A histidine near the end of a helix, flanked by glutamates and followed by a short loop, marks the binding site on this DUF465 domain-containing protein from Alteromonadales. The binder is an antibody Fv, numbered sequentially along each chain. All structures and binding outcomes here are predictions, with no experiment behind them.

Target: MTIEKHDLLHEFPDHHHTIRHLKMHDNHFAKLFNQYNELDQEVRHIEEGITAKSDEYLETCKKVRVKLKDELFGMIKQTEATL

Starting design: VH: QVQLQQSGPGLVKPSGTLSLTCAVSGAYVINLPGWSWVRQSPGRGLEWIGGIDLGGKTIYSPSLKSRVTMSVDQPKNQFSLHLTSVTAADTAVYYCARLAIDSSYWGQGTLVTVSS VL: DIQLTQSPSSLSVSVGDRVTITCRASQAISKSLAWYQQKPGKAPKLLLYAVSNLQSGVPSRFSGSGSGTDFTLTISSLQPEDFATYYCQHPSDYVFFGGGTKVEIK

In silico complex, binder last:
Amino acid sequence: MTIEKHDLLHEFPDHHHTIRHLKMHDNHFAKLFNQYNELDQEVRHIEEGITAKSDEYLETCKKVRVKLKDELFGMIKQTEATL
Amino acid sequence: QVQLQQSGPGLVKPSGTLSLTCAVSGAYVINLPGWSWVRQSPGRGLEWIGGIDLGGKTIYSPSLKSRVTMSVDQPKNQFSLHLTSVTAADTAVYYCARLAIDSSYWGQGTLVTVSS
Amino acid sequence: DIQLTQSPSSLSVSVGDRVTITCRASQAISKSLAWYQQKPGKAPKLLLYAVSNLQSGVPSRFSGSGSGTDFTLTISSLQPEDFATYYCQHPSDYVFFGGGTKVEIK
């Protein structure tokens, strides 16, 4: 079974330049970006079966990952709207 | 780059409360799992005390559960350890850490001595 | 409650030696086993996770194997910077550490 990556570069293929800009110039974006990627790795490890966590724990990680993704996308769109 | 900075007193009287705080930079504590306190005493190695998971949920080592509390100060982005009714057996170096599956981040360590 | 038993508790070895450290879990833990290195006065450093995955920046002379209850850390040719204490760790809802193996100069 192949577990797909959900990192932001794969989730937002048309926004790479904006992502790079925000990572370099906005500390809040950089924190959220790092946190999203860390949670995505956690979810992948659990789904690959290499660590034993409950289904409830896994679902909580996924909910927080979605929340972070939505916040990050909002910042991307706001930045692009000001160009 | 997550960084952890510990603070708290290094000397505690018997029957008192050991209290330590870990300040986190580079991530928000409530958005990641795996925030932990670990201690190490001579001859006993590393002992996990407990941790804070997503949303601030606490999990304590069964052997210490009756004496341990942990909490998150969300505005300051800090998490804390309180260990009550201490004895000489609680003398150790205490670390805060983030223990992820494929990475770990550690504070600098605090030697806490329980002595009259 | 899971116990991790490491052996040996210490090793006296020379640079260039092949070093093998074992960790035994009191019950099956699948591949949920990590290895840490700790030098005096420093916090532990993650070497391997999920038995055999090297952490970024860890030299390829470190390798891990095992499944279920019996796990091994191997250093193929010991270097001067590898003299340290090594711990196995099982991360689950609780976190368990082995008792440690001190690798020191002969």

Each candidate makes one or more swaps in the baseline, the best design so far.

## Candidate 1

Is predicted binding worse or better with light-chain S32->A?

Result: Neither; it is about the same. Serine in this CDR-L1 position only grazes target loop residues I50 and T51, and alanine grazes these and A52. The hydroxyl seems to contribute little. The starting design remains the baseline.

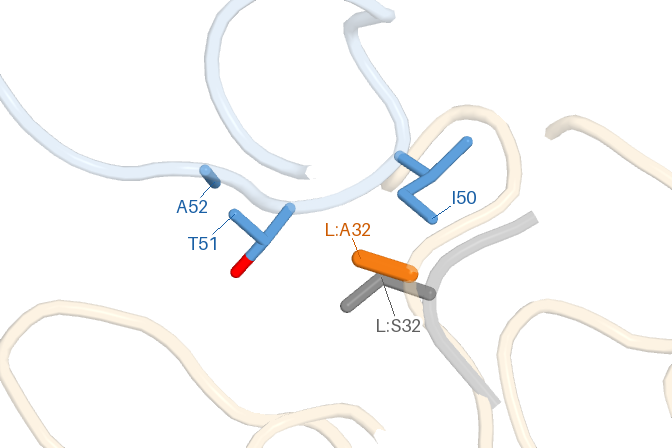
Light-chain S32->A beside target I50, T51 and A52, with the old side chain gray, the new one orange and target residues blue. Only one of the repeated predictions is pictured each time, with dashes for its possible hydrogen bonds; the description keeps to bonds found in a majority of the models.

## Candidate 2

Does heavy-chain I30->L/I101->V/D102->A improve the modelled fit to the target?

Result: No, predicted binding is essentially unchanged, and the baseline stays. In CDR-H3, valine packs against target E42, H45 and T51 just as isoleucine does, while A102 gives up aspartate's hydrogen bonds to target Q41 and H45. Neither residue at position 30 makes steady contact. New packing between heavy-chain P33 and target L39 may offset the lost bonds.

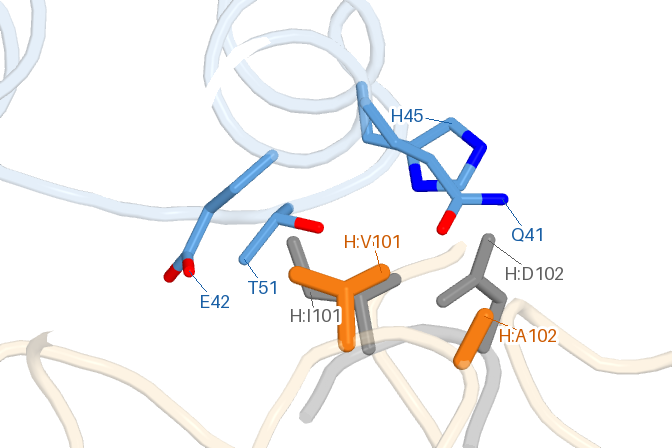
Heavy-chain I101->V/D102->A with target Q41, E42, H45 and T51.

## Candidate 3

Is the target expected to be held more firmly with heavy-chain I101->G/light-chain S92->E?

Result: No, less firmly, so both swaps are dropped. The model cannot place this binder reliably, leaving its contacts unknown. Glycine removes the side chain that lies against target E42, H45 and T51, a plausible cost. However, S92 in CDR-L3, whose backbone hydrogen-bonds to target K53, changes too.

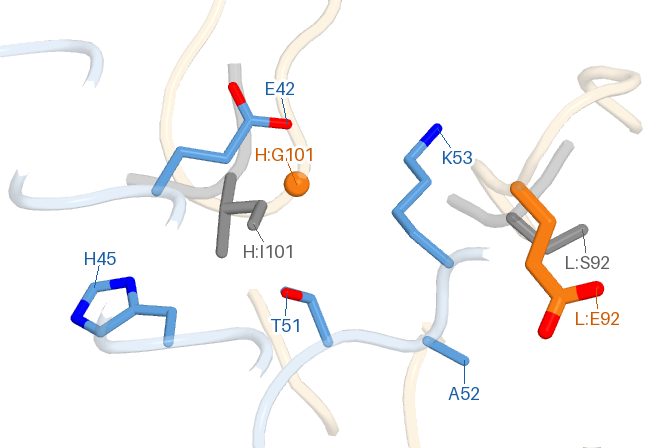
Heavy-chain I101->G/light-chain S92->E with target E42, H45, T51, A52 and K53.

## Candidate 4

How would predicted binding shift if the binder took on heavy-chain Y28->F/L32->I/L54->Y?

Result: It would likely weaken greatly, and the baseline stands. In the baseline's CDR-H1, Y28 hydrogen-bonds to target H28 and lies along K31, L32 and Q35, while heavy-chain L32 also meets Q35. L54 in CDR-H2 rests on target T60 and C61. No trustworthy binding arrangement emerges, so the lost hydroxyl, altered branching and added ring cannot be judged separately.

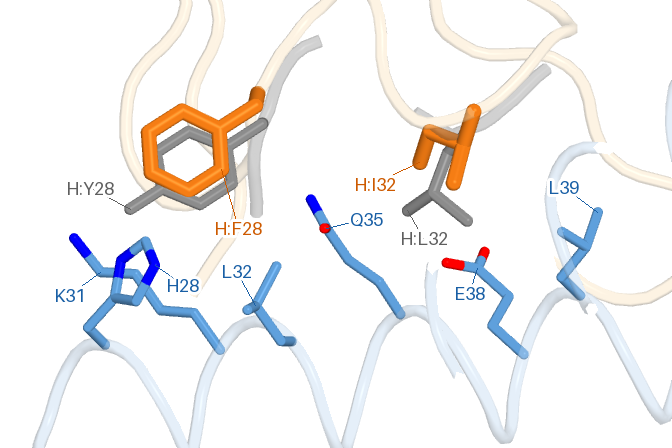
Heavy-chain Y28->F/L32->I with target H28, K31, L32, Q35, E38 and L39.

## Candidate 5

Is computed binding worse or better with heavy-chain Y28->F/I101->G/light-chain S92->D?

Result: Much worse, and nothing is kept. The swaps alter residues that contact target H28, H45 and K53, and again the binder's placement is uncertain. Y28->F appears in both large losses so far, which casts suspicion on it without isolating it.

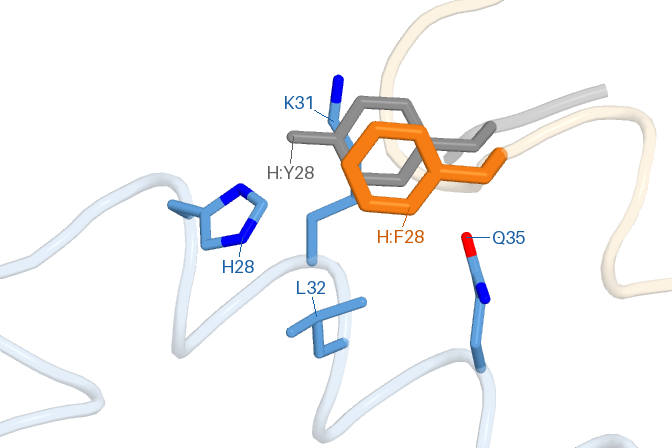
Heavy-chain Y28->F with target H28, K31, L32 and Q35.

## Candidate 6

Does heavy-chain L54->M make the modelled interface more complementary?

Result: No, predicted binding holds about level, and the baseline stays. Leucine packs against target T60 and C61; methionine keeps T60 and trades C61 for L39 and V64. Light-chain P91 also gains a backbone hydrogen bond to target T51. This largely nonpolar patch seems to accept either hydrophobic side chain.

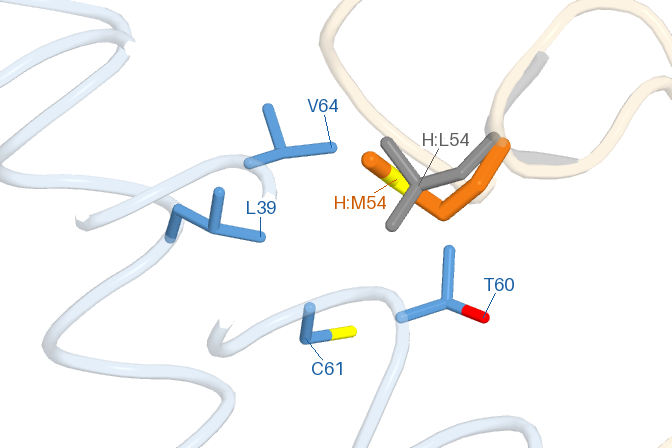
Heavy-chain L54->M with target L39, T60, C61 and V64.

## Candidate 7

Would you expect a firmer hold on the target with heavy-chain D53->Q/S103->N/light-chain P91->E?

Result: Yes, a firmer hold is predicted, and this becomes the baseline. Light-chain P91 only brushes target T51, whereas E91 forms a salt bridge with K53. Heavy-chain Q53 touches target Y57 less than aspartate does, and N103 loses serine's faint contact with E38. The new charge pair is the likeliest explanation, though it is not tested alone.

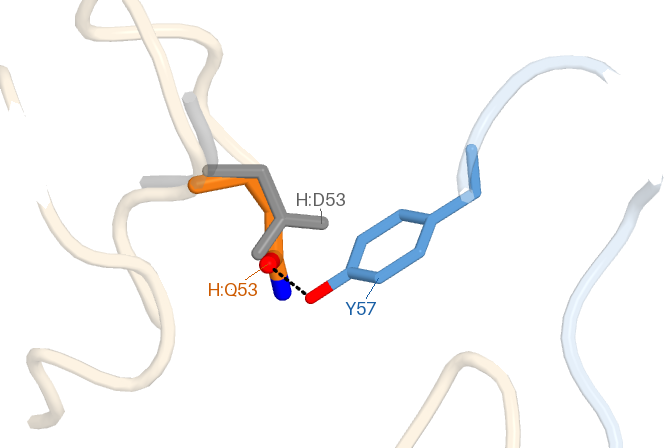
Heavy-chain D53->Q beside target Y57.

## Candidate 8

How would predicted binding shift if this baseline took on light-chain S32->A?

Result: It would probably strengthen, and the swap is kept. Serine and alanine both pack against target T51 and make a backbone-to-backbone hydrogen bond with I50. The gain is next door, where light-chain S30 now bonds to the I50 backbone. The same swap is neutral in candidate 1, so it may pay only once position 32 sits close against the target loop.

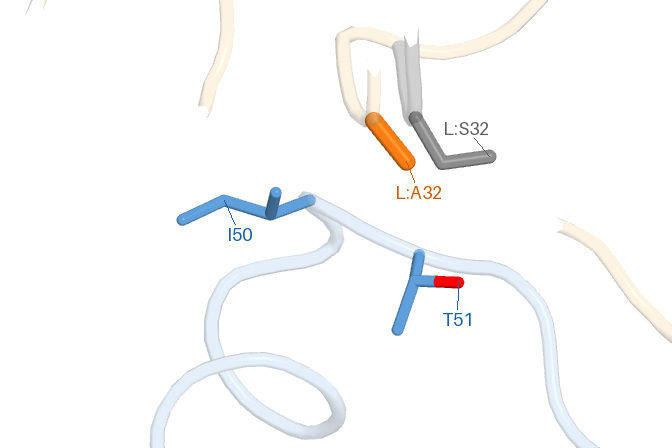
Light-chain S32->A beside target I50 and T51.

## Candidate 9

Is predicted binding worse or better with heavy-chain N31->K?

Result: Worse, so asparagine stays. In CDR-H1, N31 packs against target L68. Lysine leaves that contact, meets Q35 and forms a salt bridge with E71, while heavy-chain L32 and Y105 gain packing. These gains do not explain the decline; perhaps an exposed salt bridge is poor compensation for leaving L68.

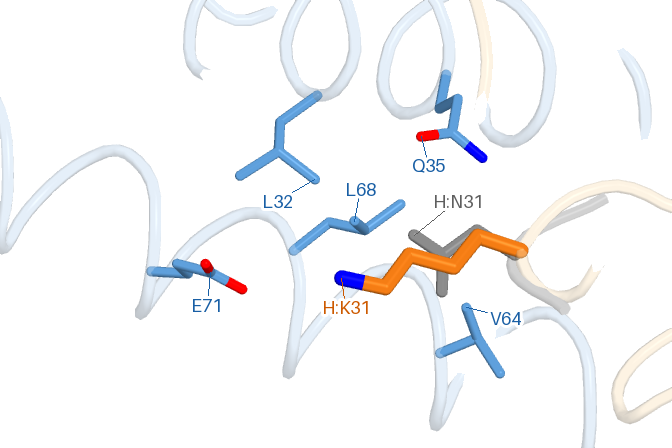
Heavy-chain N31->K with target L32, Q35, V64, L68 and E71.

## Candidate 10

Does light-chain D93->P improve the computed fit?

Result: No, predicted binding worsens, and the swap is discarded. Aspartate lightly touches target A52 and K53, while proline makes no lasting contact. Neighboring light-chain S92 loses its backbone hydrogen bond to K53. Proline may bend CDR-L3 unfavorably, and it also removes a negative charge near that lysine.

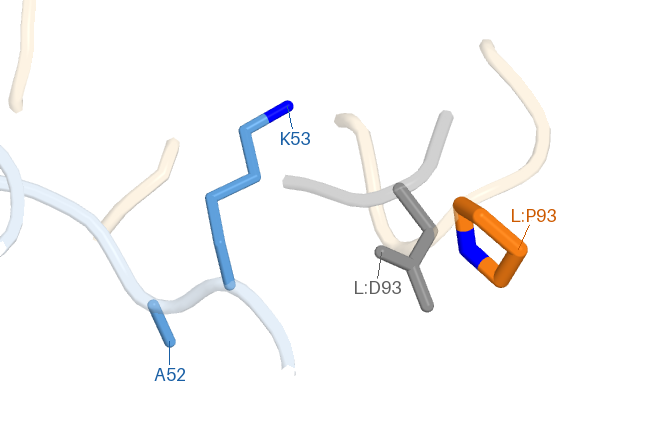
Light-chain D93->P beside target A52 and K53.

## Candidate 11

Is the target predicted to be bound more firmly with heavy-chain Y28->S?

Result: Yes, more firmly, giving a new baseline. Serine surrenders the tyrosine's packing and its hydrogen bond to target H28, keeping only the backbone bond to Q35. In exchange, heavy-chain N31 bonds to target Q35, L32 packs against L39, and P33 against E42. Removing the ring may let CDR-H1 settle along the helix, which would also fit the poor showing of the F28 candidates.

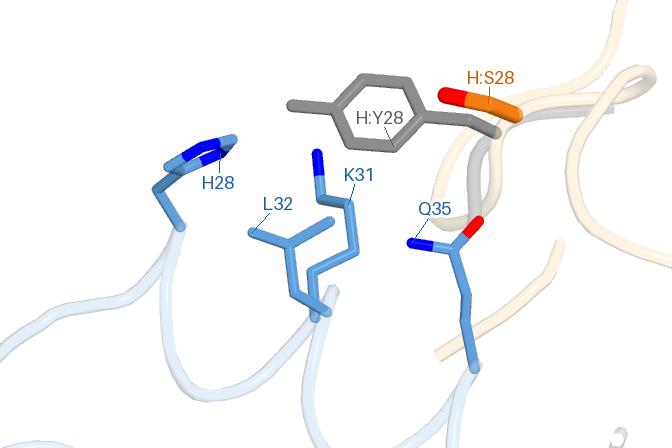
Heavy-chain Y28->S with target H28, K31, L32 and Q35.

## Candidate 12

How would modelled binding shift with heavy-chain A27->Q/D102->Q?

Result: It would probably strengthen, and both swaps carry forward. Q27 keeps alanine's packing against target Q35, and its longer amide side chain adds hydrogen bonds to N34 and E38. Q102 keeps the bond to target H45 but loses Q41, which heavy-chain N103 picks up. Neutral amides plausibly suit this acidic, polar helix, enough to outweigh a lost salt bridge between heavy-chain K57 and target E56.

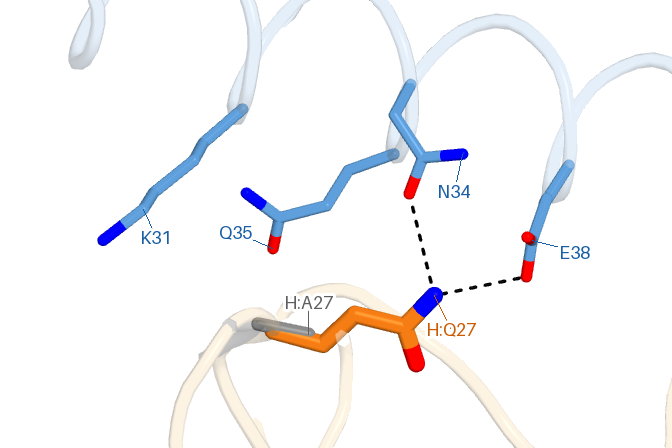
Heavy-chain A27->Q with target K31, N34, Q35 and E38.

## Candidate 13

Is predicted binding worse or better with heavy-chain I101->F?

Result: Far worse, and the baseline holds. Isoleucine packs against target H45 and T51, phenylalanine against H45 and I50. Farther off, heavy-chain Q27 loses its contacts with target N34 and Q35, and N31 its bond to Q35, although L54 gains packing. The ring seems too bulky here and may lever CDR-H1 off the helix.

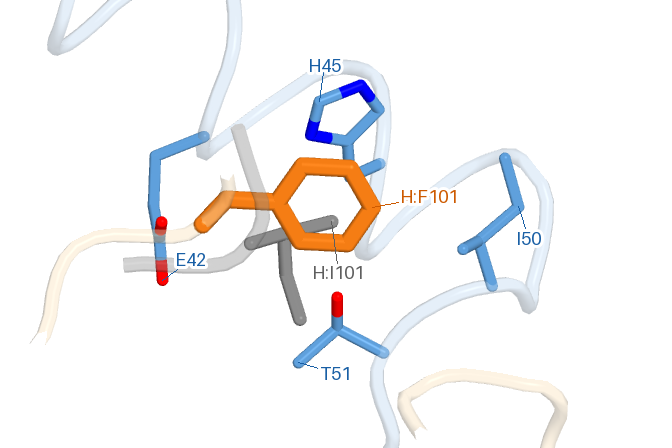
Heavy-chain I101->F with target E42, H45, I50 and T51.

## Candidate 14

Does heavy-chain I30->P/A100->G/I101->V improve the modelled complementarity?

Result: Yes, predicted binding improves, and this becomes the baseline. Positions 30 and 100 still only skim target V64 and E42, respectively. V101 leaves target T51, packs against Q41, E42 and H45, and makes a backbone hydrogen bond to E42. Heavy-chain R98 gains a salt bridge with E42, and light-chain E91 no longer sits near that like charge. Smaller residues may seat CDR-H3 more snugly, but valine cannot take sole credit, since it also appears in the neutral candidate 2.

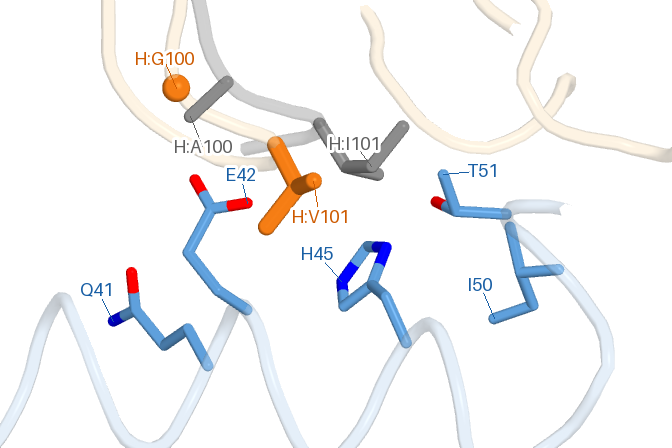
Heavy-chain A100->G/I101->V with target Q41, E42, H45, I50 and T51.

## Candidate 15

Would you expect heavy-chain G100->S/N103->S to grip the target more firmly than the baseline does?

Result: No, a looser grip is predicted, so neither swap is kept. S100 skims target E42 as glycine does, and S103 replaces packing against E38 with a hydrogen bond. Heavy-chain R98 loses its salt bridge with E42, and V101 shifts from target Q41 toward I50 and T51. The pair appears to undo the previous seating of CDR-H3.

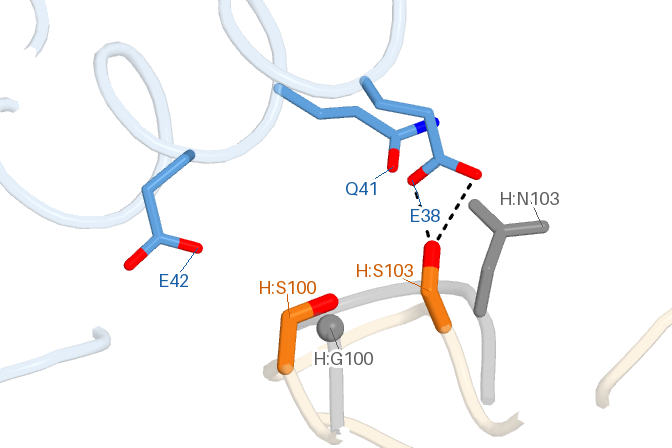
Heavy-chain G100->S/N103->S with target E38, Q41 and E42.

## What the target wants

Candidate 14 is the best overall, with a confidently modelled interface and predicted binding far better than at the start.

Final design: VH: QVQLQQSGPGLVKPSGTLSLTCAVSGQSVPNLPGWSWVRQSPGRGLEWIGGIQLGGKTIYSPSLKSRVTMSVDQPKNQFSLHLTSVTAADTAVYYCARLGVQNSYWGQGTLVTVSS VL: DIQLTQSPSSLSVSVGDRVTITCRASQAISKALAWYQQKPGKAPKLLLYAVSNLQSGVPSRFSGSGSGTDFTLTISSLQPEDFATYYCQHESDYVFFGGGTKVEIK

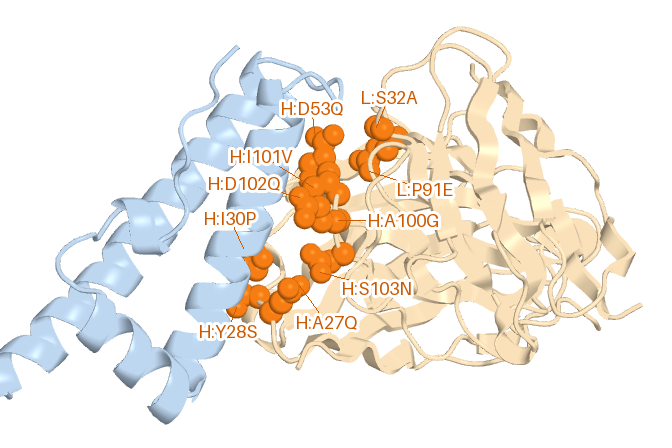
The final complex, with the target pale blue, the binder pale orange and side chains that differ from the start as orange spheres.

Along the target helix from N34 to H45, the predictions favor neutral amides at heavy-chain 27, 31, 102 and 103, with R98 pairing with target E38 and E42. They favor small heavy-chain residues at 28 and 100 and a compact aliphatic one at 101, against target H45. Heavy-chain 54 suits leucine or methionine, near target V64.

At the target loop, they favor light-chain A32, backbone hydrogen bonds to I50, and an acidic light-chain E91 facing K53. Several of these preferences rest on combined swaps.

The predictions disfavor phenylalanine at heavy-chain 101, lysine at heavy-chain 31 and proline at light-chain 93. Glycine at heavy-chain 101 and phenylalanine at heavy-chain 28 also fare poorly, though both are tried only alongside other swaps.